The target was a nuclear transport factor 2 family protein from Micromonospora, or possibly one domain of it. Its site comprised an alanine-rich helix running into a proline-containing loop, a neighboring loop with its flanking strands, and the beginning of a further helix.

Target sequence: MTTENKNIVQRALAGLIETGDVDTVAAFLSDDFLHHRSDSTTSTKVEWLAAVQAALGPTAGMQVEILHLLADTDHVVVHSRRRLPEAGPEIVVVDVLRIADGLISEVWEIIEPVAQAAANRAWWEPDQQSKTETRVRW

Starting minibinder, 70 residues: GLSEKEIEEAYEKAYKIFEKIMKKNAKKFGKVAEKQLKDPVGAKALFDFLEQLFGLILQSVLAEAEAKKQ

In silico complex, binder last:
């Protein structure tokens, strides 16, 4: 089950990256598929596939390195690093995918641009002089 | 931080990188654009993606420029 779920996700990701044809990844998604982004926006299957299709042309040749692939009974986590070969941006991505009935039914995607990593450090570093200024909504 | 001139130079550099990516992938982009511009959902997705791609490139260029001032 966990091995099968990992295989489903790996095939979906490979289809997306290698073929440039959104129809191949669409076959792995349930009809009620939802995609969540960090800014609380959600996309339906139709909306998400349109977004993926828009990206496939300009990102052709994107290099994907899977750093971790983890699964439990009904979720898979893919931790990856992605970069464009033409001096394009580099991002770190975490995808949490829910598997139902052998299909991907839901994804929560976190994208961190490498260029923003230093700005994000302040959330967790102790002894920041401005930490009292961030207690606005307790 | 970066001066106004340095920020302008960063935008110019980001635009050159964006242009290079688009030229490299021009045929695939043309096929995508043809599909996406058939309806409003696809059109919105296309324009949103291009804005996001440029933004990511710009963030990378600005970060490099700030690091070089160290």
């Amino acid at each position: 089950m966990t091995t099968e779920n990992k295989n489903i996700v790996q095939r979906a990701l490979a289809g997306l990256i290698e073929t440039g044809d959104v129809d191949t990844v669409a076959a792995f998604l349930s009809d009620d598929f939802l995609h969540h982004r960090s800014d609380s926006t959600t996309s339906t299957k139709v909306e998400w596939l349109a977004a993926v299709q828009a990206a496939l042309g300009p990102t052709a040749g994107m290099q994907v390195e899977i750093l971790h692939l983890l699964a439990d009974t009904d979720h898979v986590v893919v931790h990856s690093r992605r970069r464009l070969p033409e001096a394009g941006p580099e991002i770190v991505v975490v995808d949490v995918l829910r598997i139902a009935d052998g299909l991907i039914s839901e994804v929560w995607e976190i994208i961190e641009p490498v260029a923003q990593a230093a700005a994000n450090r302040a959330w967790w570093e102790p002894d920041q002089q401005s930490k009292t200024e961030t207690r606005v909504r307790w | 931080g970066l001066s106004e001139k340095e920020i302008e130079e960063a935008y110019e550099k980001a635009y050159k990188i964006f242009e290079k990516i688009m030229k490299k992938n021009a045929k695939k982009f043309g096929k995508v654009a043809e599909k996406q511009l058939k309806d409003p959902v696809g059109a919105k997705a296309l324009f949103d993606f291009l804005e996001q791609l440029f933004g990511l490139i710009l963030q990378s260029v600005l970060a490099e420029a700030e690091a070089k001032k160290q």

All structures and binding effects here were predicted by computation, and none was measured.

The binder began with two helices against the site. On helix 1, Lys20 and Lys24 formed salt bridges with target Glu86, while the stretch from Asn25 to Gln36 followed the target from Pro58 back to Ala50. On helix 2, Phe49 covered target Ala54, Ala55, Pro58 and Thr59, and later residues reached target Pro89, Pro113 and Ala115. Each mutant was made from, and compared with, the best design so far, the incumbent.

The first mutant, p.Ile21Gly, removed a helix 1 side chain that grazed target Pro58, Leu84, Glu86 and Gly88. It was predicted to diminish binding and was dropped. No reliable pose emerged, but glycine may have loosened the helix while removing hydrophobic cover.

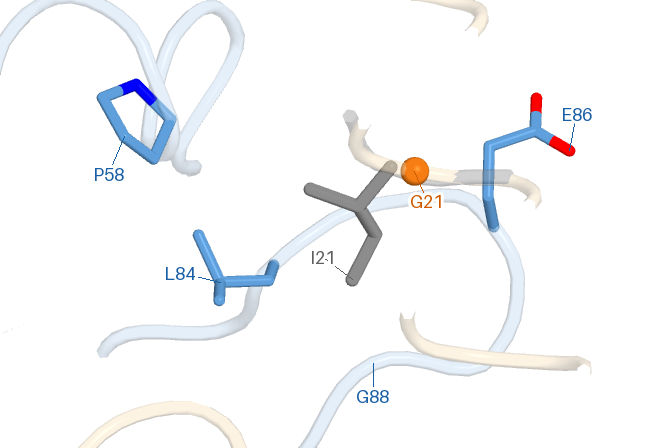
The p.Ile21Gly site, with the old side chain in gray, the new residue in orange, and target Pro58, Leu84, Glu86 and Gly88 in blue. Dashes in these pictures mark polar contacts in a single prediction; only those that persist from model to model count as bonds in the text.

In p.Asn25Arg, the helix 1 residue replaced had rested on target Pro58 and hydrogen-bonded to its backbone. The mutation was predicted to boost binding, and this design became the incumbent. Arg25 kept those interactions, added packing and a backbone hydrogen bond at target Ala60, and formed a salt bridge with target Glu86. Binder Ile21 also settled onto target Leu84. Arginine's length and charged tip probably let it engage both target loops at once.

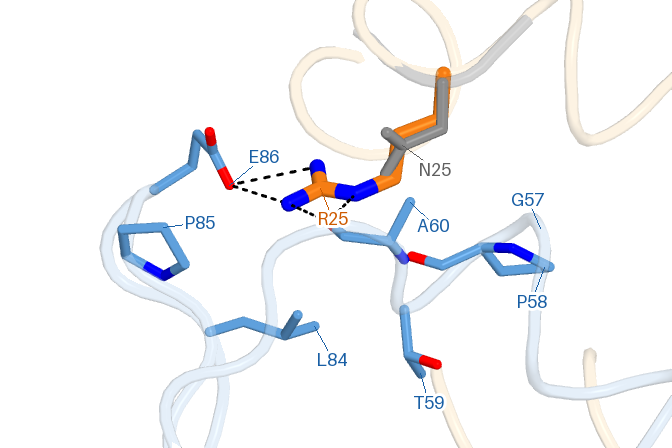
The p.Asn25Arg mutation beside target Pro58, Ala60, Leu84 and Glu86.

Next, p.Arg25Phe/p.Phe29Tyr/p.Val41Lys/p.Leu50Tyr altered that arginine along with Phe29, which lay on target Pro58, Val41, which met target Glu47, and Leu50, which skimmed target Pro58. The combination was computed to be strongly unfavorable and was discarded. It could not be placed with confidence. Phenylalanine could not have supplied arginine's polar bonds, though any of the mutations might have contributed.

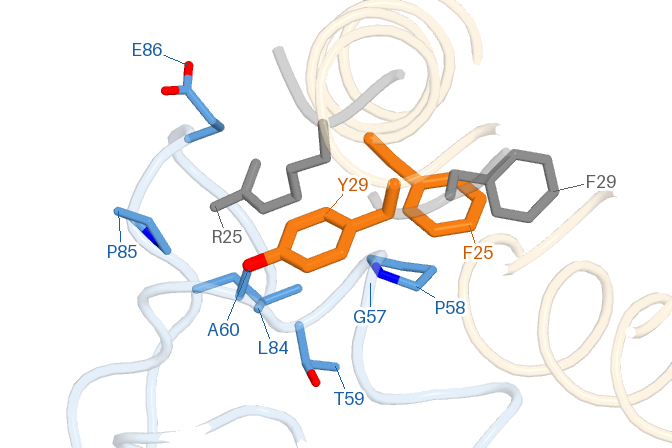
The p.Arg25Phe/p.Phe29Tyr mutations with target Pro58, Ala60 and Glu86.

The mutation p.Leu53Val shortened a helix 2 residue that leaned on target Pro89. It was predicted to diminish binding greatly, so leucine stayed. Val53 made no lasting contact with the target. Valine was probably too short to reach the proline ring, and its branching near the backbone also suited a helix less well.

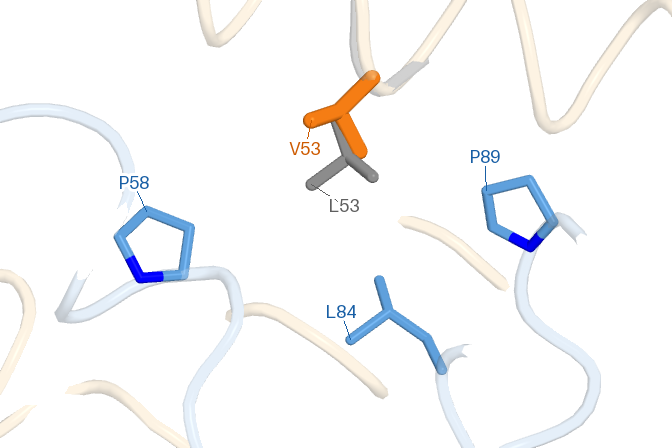
The p.Leu53Val mutation near target Pro58, Leu84 and Pro89.

With p.Arg25Lys/p.Phe49Tyr, both the arginine spanning the target loops and the ring covering target Ala54, Ala55, Pro58 and Thr59 were exchanged for close relatives. The pair was predicted to be very harmful and was not kept. There was no dependable pose to inspect. Lysine retained the charge with less hydrogen-bonding capacity, and tyrosine may have pushed a hydroxyl into a largely nonpolar patch, but the effects could not be separated.

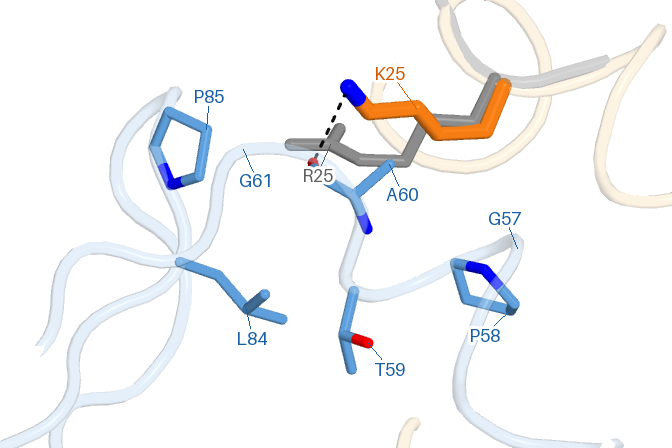
The p.Arg25Lys mutation with target Pro58, Thr59, Ala60 and Leu84.

Back on helix 1, p.Ile21Val trimmed the side chain now resting against target Leu84. This was computed to be unfavorable, and isoleucine remained. Val21 only brushed target Pro58, Leu84 and Glu86. Together with the glycine result, that suggested the position needed isoleucine's hydrophobic reach.

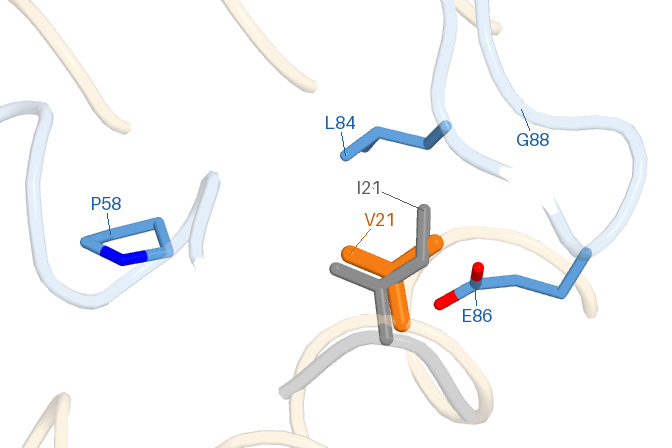
The p.Ile21Val mutation facing target Pro58, Leu84, Glu86 and Gly88.

The mutant p.Ile21Phe/p.Arg25Lys/p.Phe29Val/p.Gln36His changed much of the helix 1 face: the contact with target Leu84, the bridging arginine, the ring on target Pro58, and a glutamine hydrogen-bonded to target Gln53 and the Ala50 backbone. It was predicted to diminish binding sharply, and the incumbent stood. Without a trustworthy pose, the loss could not be assigned to any one mutation.

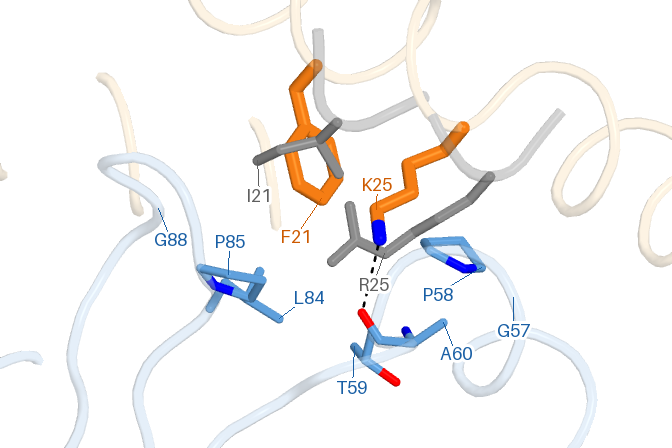
The p.Ile21Phe/p.Arg25Lys mutations near target Pro58, Ala60, Leu84 and Gly88.

Toward the end of helix 2, p.Gln59Val replaced a residue in glancing contact with target Pro113, Ala115 and Gln116. It was predicted to be harmless but offered no clear gain and was not adopted. Val59 did sit against target Gln116, so this peripheral packing apparently counted for little.

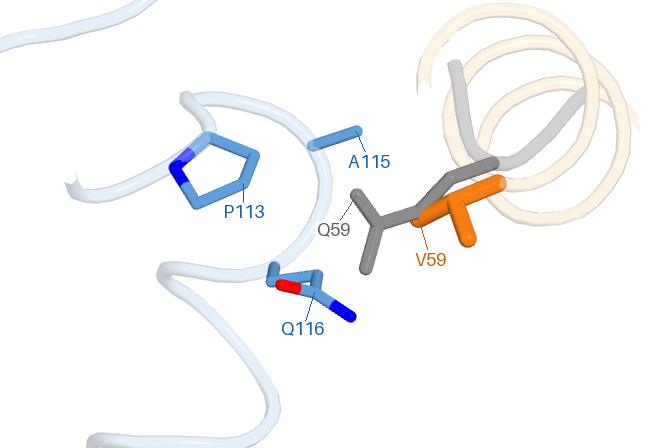
The p.Gln59Val mutation beside target Pro113, Ala115 and Gln116.

One turn further along, p.Ala63Asp put a charge where a methyl group had met target Ala115. It was predicted to be harmful, and alanine was retained. Asp63 made only faint contact with target Ala115 and Gln116, and distant binder Val41 lost touch with target Glu47. A carboxylate, which prefers to stay hydrated, was probably a poor partner for this small nonpolar spot.

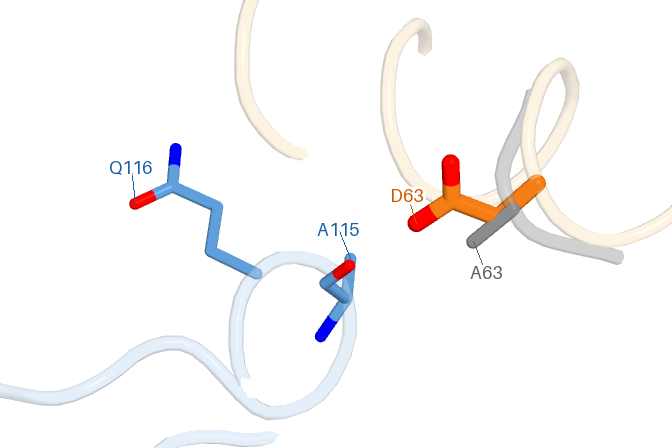
The p.Ala63Asp mutation with target Ala115 and Gln116.

In p.Arg25Gln/p.Val41Lys, the arginine paired with target Glu86 became neutral, while the valine against target Glu47 became positive. The result was computed to be highly unfavorable and was set aside. The complex was too uncertain to show whether Lys41 found the glutamate. Losing the arginine's salt bridge was a plausible cause, although neither mutation was tested alone.

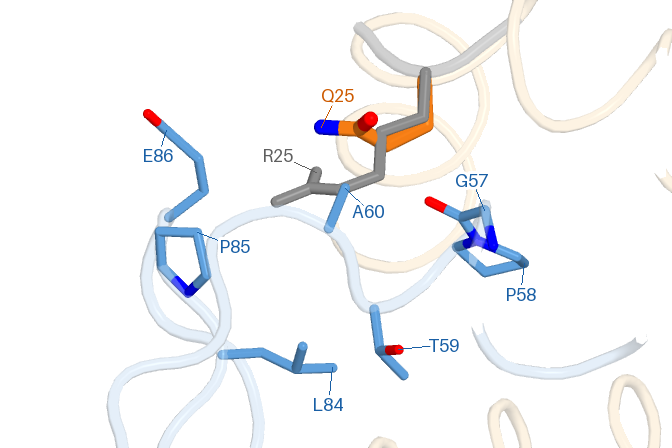
The p.Arg25Gln mutation near target Pro58, Ala60 and Glu86.

Then p.Phe29Pro/p.Lys35Met/p.Leu53Ala/p.Ile57Trp replaced the ring on target Pro58, a lysine hydrogen-bonded to target Gln53, and the leucine and isoleucine on target Pro89. It was predicted to be severely harmful and went no further. No convincing binding mode was found. Proline could have distorted helix 1, and Ala53 was shorter still than the valine tried earlier, but the individual costs were unknown.

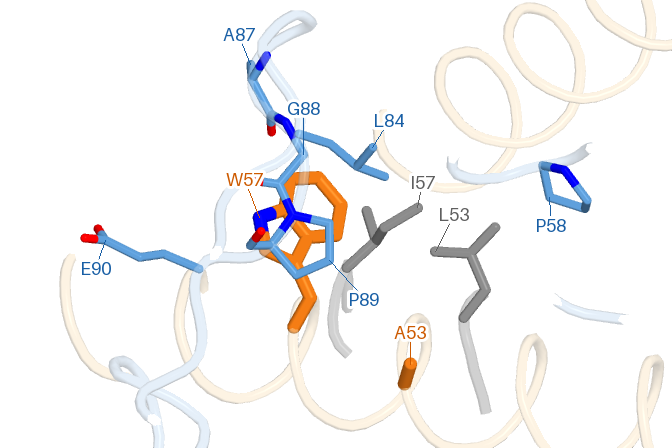
The p.Leu53Ala/p.Ile57Trp mutations, laid onto the earlier design's pose, with target Pro58, Leu84, Gly88 and Pro89.

The mutant p.Arg25Tyr/p.Ala45Leu/p.Leu46Phe/p.Ile57Val changed the bridging arginine and the helix 2 residues touching target Ala50, Ala54 and Pro89, respectively. It was predicted to diminish binding substantially and was rejected. Tyr25 lay against target Gly57 and Pro58 without arginine's hydrogen bonds or salt bridge. Leu45 and Val57 kept their predecessors' partners, but Phe46 moved to target Pro58, binder Phe29 shifted to target Ala60, and binder Ile21 left target Leu84. The rearranged packing seemingly could not make up for the missing polar bonds.

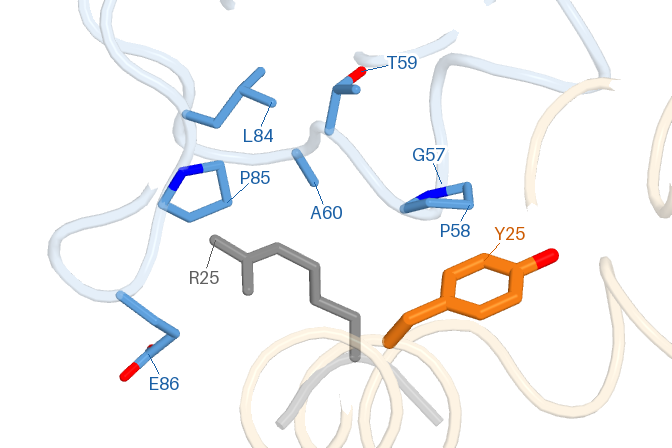
The p.Arg25Tyr mutation with target Gly57, Pro58, Ala60 and Glu86.

The pair p.Lys28Ala/p.Gln36Asn shortened a helix 1 lysine lying on target Ala60 and the glutamine engaging target Ala50, Gln53 and Ala54. It was predicted to boost binding greatly and became the incumbent. Ala28 sat against target Gly57, while Asn36 preserved the hydrogen bonds to target Gln53 and the Ala50 backbone. Binder Val32, Ala45 and Leu56 gained contacts with target Leu56, Ala51 and Ile91, respectively. Shorter side chains may have let the binder seat more closely, though neither mutation could be credited alone.

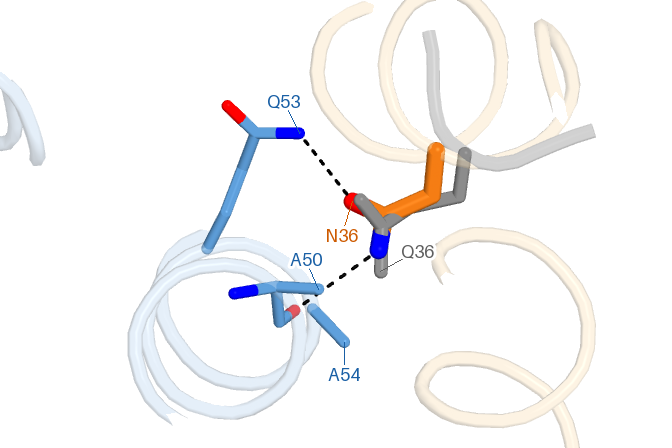
The p.Gln36Asn mutation beside target Ala50, Gln53 and Ala54.

Between those positions, p.Val32Thr swapped a methyl for a hydroxyl on a residue touching target Ala54, Leu56 and Gly57. It was predicted to be helpful and was carried forward. Thr32 stayed on target Ala54 and hydrogen-bonded to the backbone of target Gln53 and Gly57. Binder Asn36 traded its bond to target Gln53 for one to the Ala54 backbone. Threonine probably satisfied exposed backbone groups at the end of the target helix while keeping valine's shape.

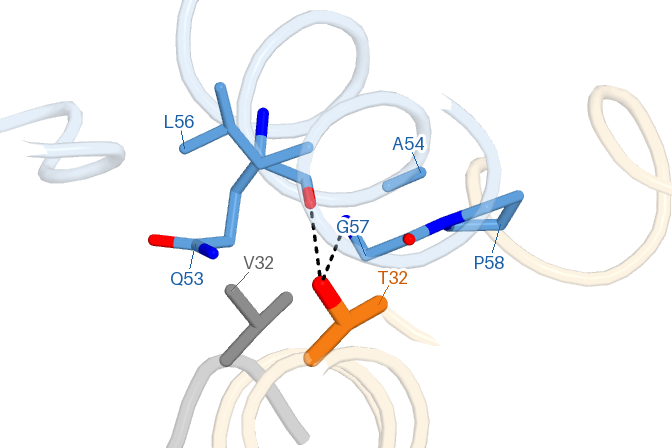
The p.Val32Thr mutation with target Gln53, Ala54, Leu56 and Gly57.

In p.Tyr15Glu/p.Met22Leu/p.Glu51Asp/p.Ser60Gln, the original Tyr15 and Glu51 had no persistent target contact, Met22 lay on target Pro58, and Ser60 just reached target Ala115. The set was computed to be favorable and became the incumbent. Gln60 hydrogen-bonded to the backbone of target Ala87 and Gly88, Leu22 stayed on target Pro58, and Glu15 and Asp51 remained off the interface. Binder Arg25 gained packing on target Leu84, although binder Ile57 left target Pro89. Glutamine's reach to the loop was the most visible explanation, but it was not isolated.

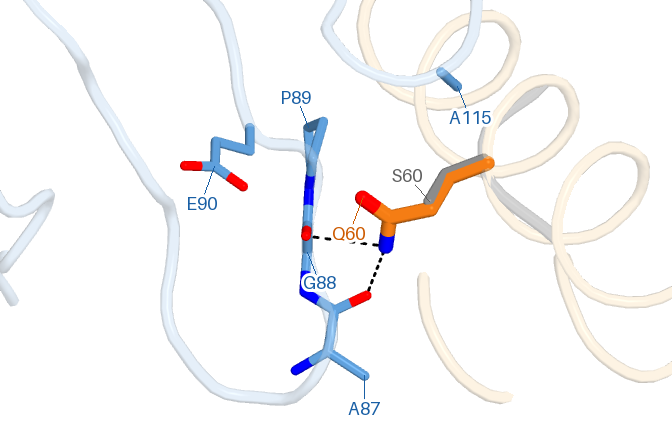
The p.Ser60Gln mutation near target Ala87, Gly88, Pro89 and Ala115.

The mutation p.Leu56Trp enlarged a helix 2 residue lying across target Pro89 and Pro113. It was computed to be about neutral, so leucine was kept. Trp56 held both prolines and also reached target Ile91 and Ile111. The contacts did not explain why this broader coverage brought no benefit.

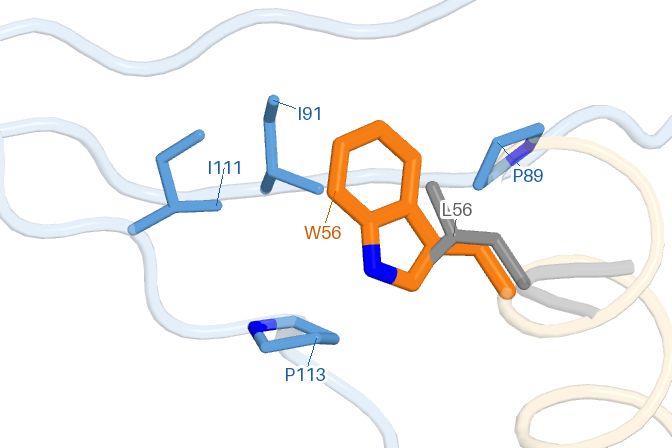
The p.Leu56Trp mutation with target Pro89, Ile91, Ile111 and Pro113.

Earlier in helix 2, p.Ala45Tyr placed an aromatic ring where alanine had met target Ala50. It was predicted to diminish binding and was dropped. Tyr45 touched target Ala50 and Ala51, but binder Asn36 lost its hydrogen bonds to the target backbone and its packing on target Gln53. The ring may have wedged this end of the interface apart.

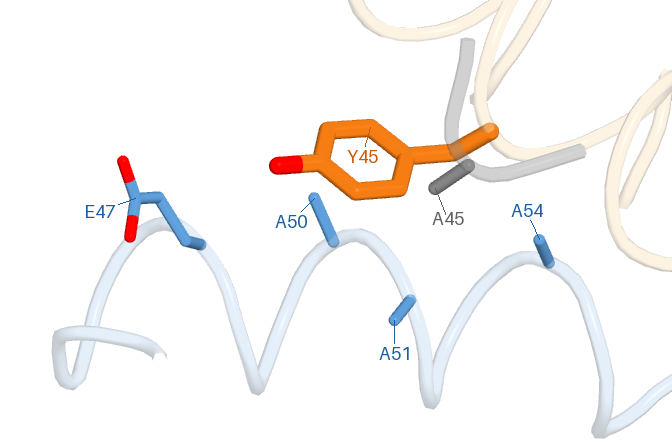
The p.Ala45Tyr mutation beside target Glu47, Ala50, Ala51 and Ala54.

The mutant p.Arg25Asn/p.Ala28Lys/p.Glu34Ala/p.Asn36Gln restored the starting residues in place of the bridging arginine, the alanine on target Gly57 and the asparagine bonded to target Ala50 and Ala54. It also replaced Glu34, which had no stable target partner. This was predicted to be very harmful, and the incumbent held. Asn25 bonded to the backbone of target Pro58 and Ala60 without reaching Glu86, Lys28 lay over target Gly57 and Ala60, and Gln36 lacked the bond to target Ala54. Binder Thr32 lost its bond to target Gln53, and binder Val41 and Leu46 lost their packing, suggesting a looser fit along the target helix.

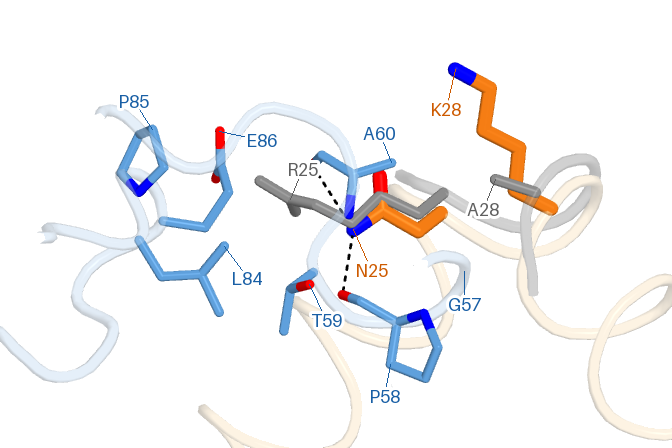
The p.Arg25Asn/p.Ala28Lys portion of the mutant, with target Gly57, Pro58, Ala60 and Glu86.

The pair p.Arg25Asn/p.Ala28Lys changed only the arginine spanning target Ala60 and Glu86 and the alanine against target Gly57. It was computed to be unfavorable and was not retained. Asn25 again made backbone hydrogen bonds without the salt bridge, and Lys28 rested on target Ala60, but the Thr32 hydrogen bonds survived. The milder loss suggested that keeping Asn36 mattered, although an indirect contribution from Glu34 could not be excluded.

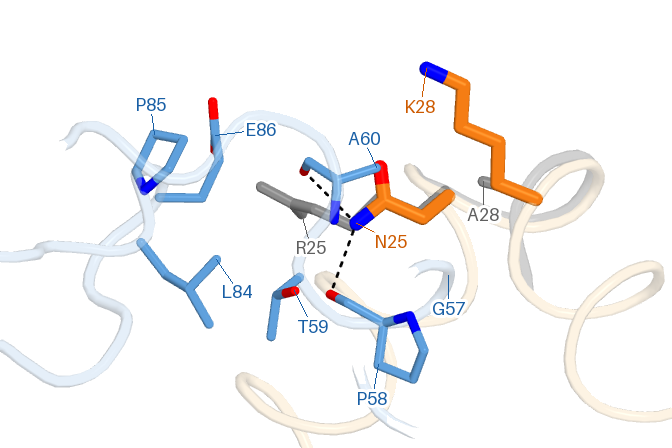
The p.Arg25Asn/p.Ala28Lys mutations near target Gly57, Ala60, Leu84 and Glu86.

The best design overall carried p.Tyr15Glu/p.Met22Leu/p.Asn25Arg/p.Lys28Ala/p.Val32Thr/p.Gln36Asn/p.Glu51Asp/p.Ser60Gln. Together these mutations were predicted to boost binding greatly over the start, and the interface was modelled with confidence.

Final sequence: GLSEKEIEEAYEKAEKIFEKILKKRAKAFGKTAEKNLKDPVGAKALFDFLDQLFGLILQQVLAEAEAKKQ

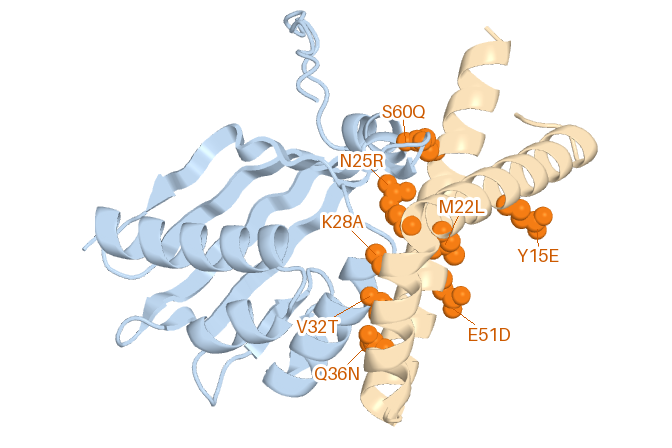
The whole final complex, with the target in pale blue, the binder in pale orange, and side chains that differ from the start as orange spheres.

What the predictions favored against this target was close nonpolar packing combined with hydrogen bonds to its exposed backbone. On binder helix 1, that meant arginine at position 25 to link the target Ala60 backbone with Glu86; every mutant that replaced it fared worse, though always alongside other mutations. It also meant compact residues along the target helix, with Ala28 and Asn36 favored as a pair and Thr32 supplying a hydroxyl. On helix 2, Gln60 reached the backbone of target Ala87 and Gly88 as part of a favorable set.

The favored hydrophobic contacts were a full-length Ile21 on target Leu84 and Leu53 on target Pro89, while binder Leu22, Phe29 and Phe49 surrounded target Pro58. Alanine suited binder positions 45 and 63, each opposite a target alanine. The predictions argued against shortening positions 21 or 53, putting a bulky ring at 45 or placing an acid at 63, and they gave no reward for the extra packing of Trp56 or Val59 at the edge of the site.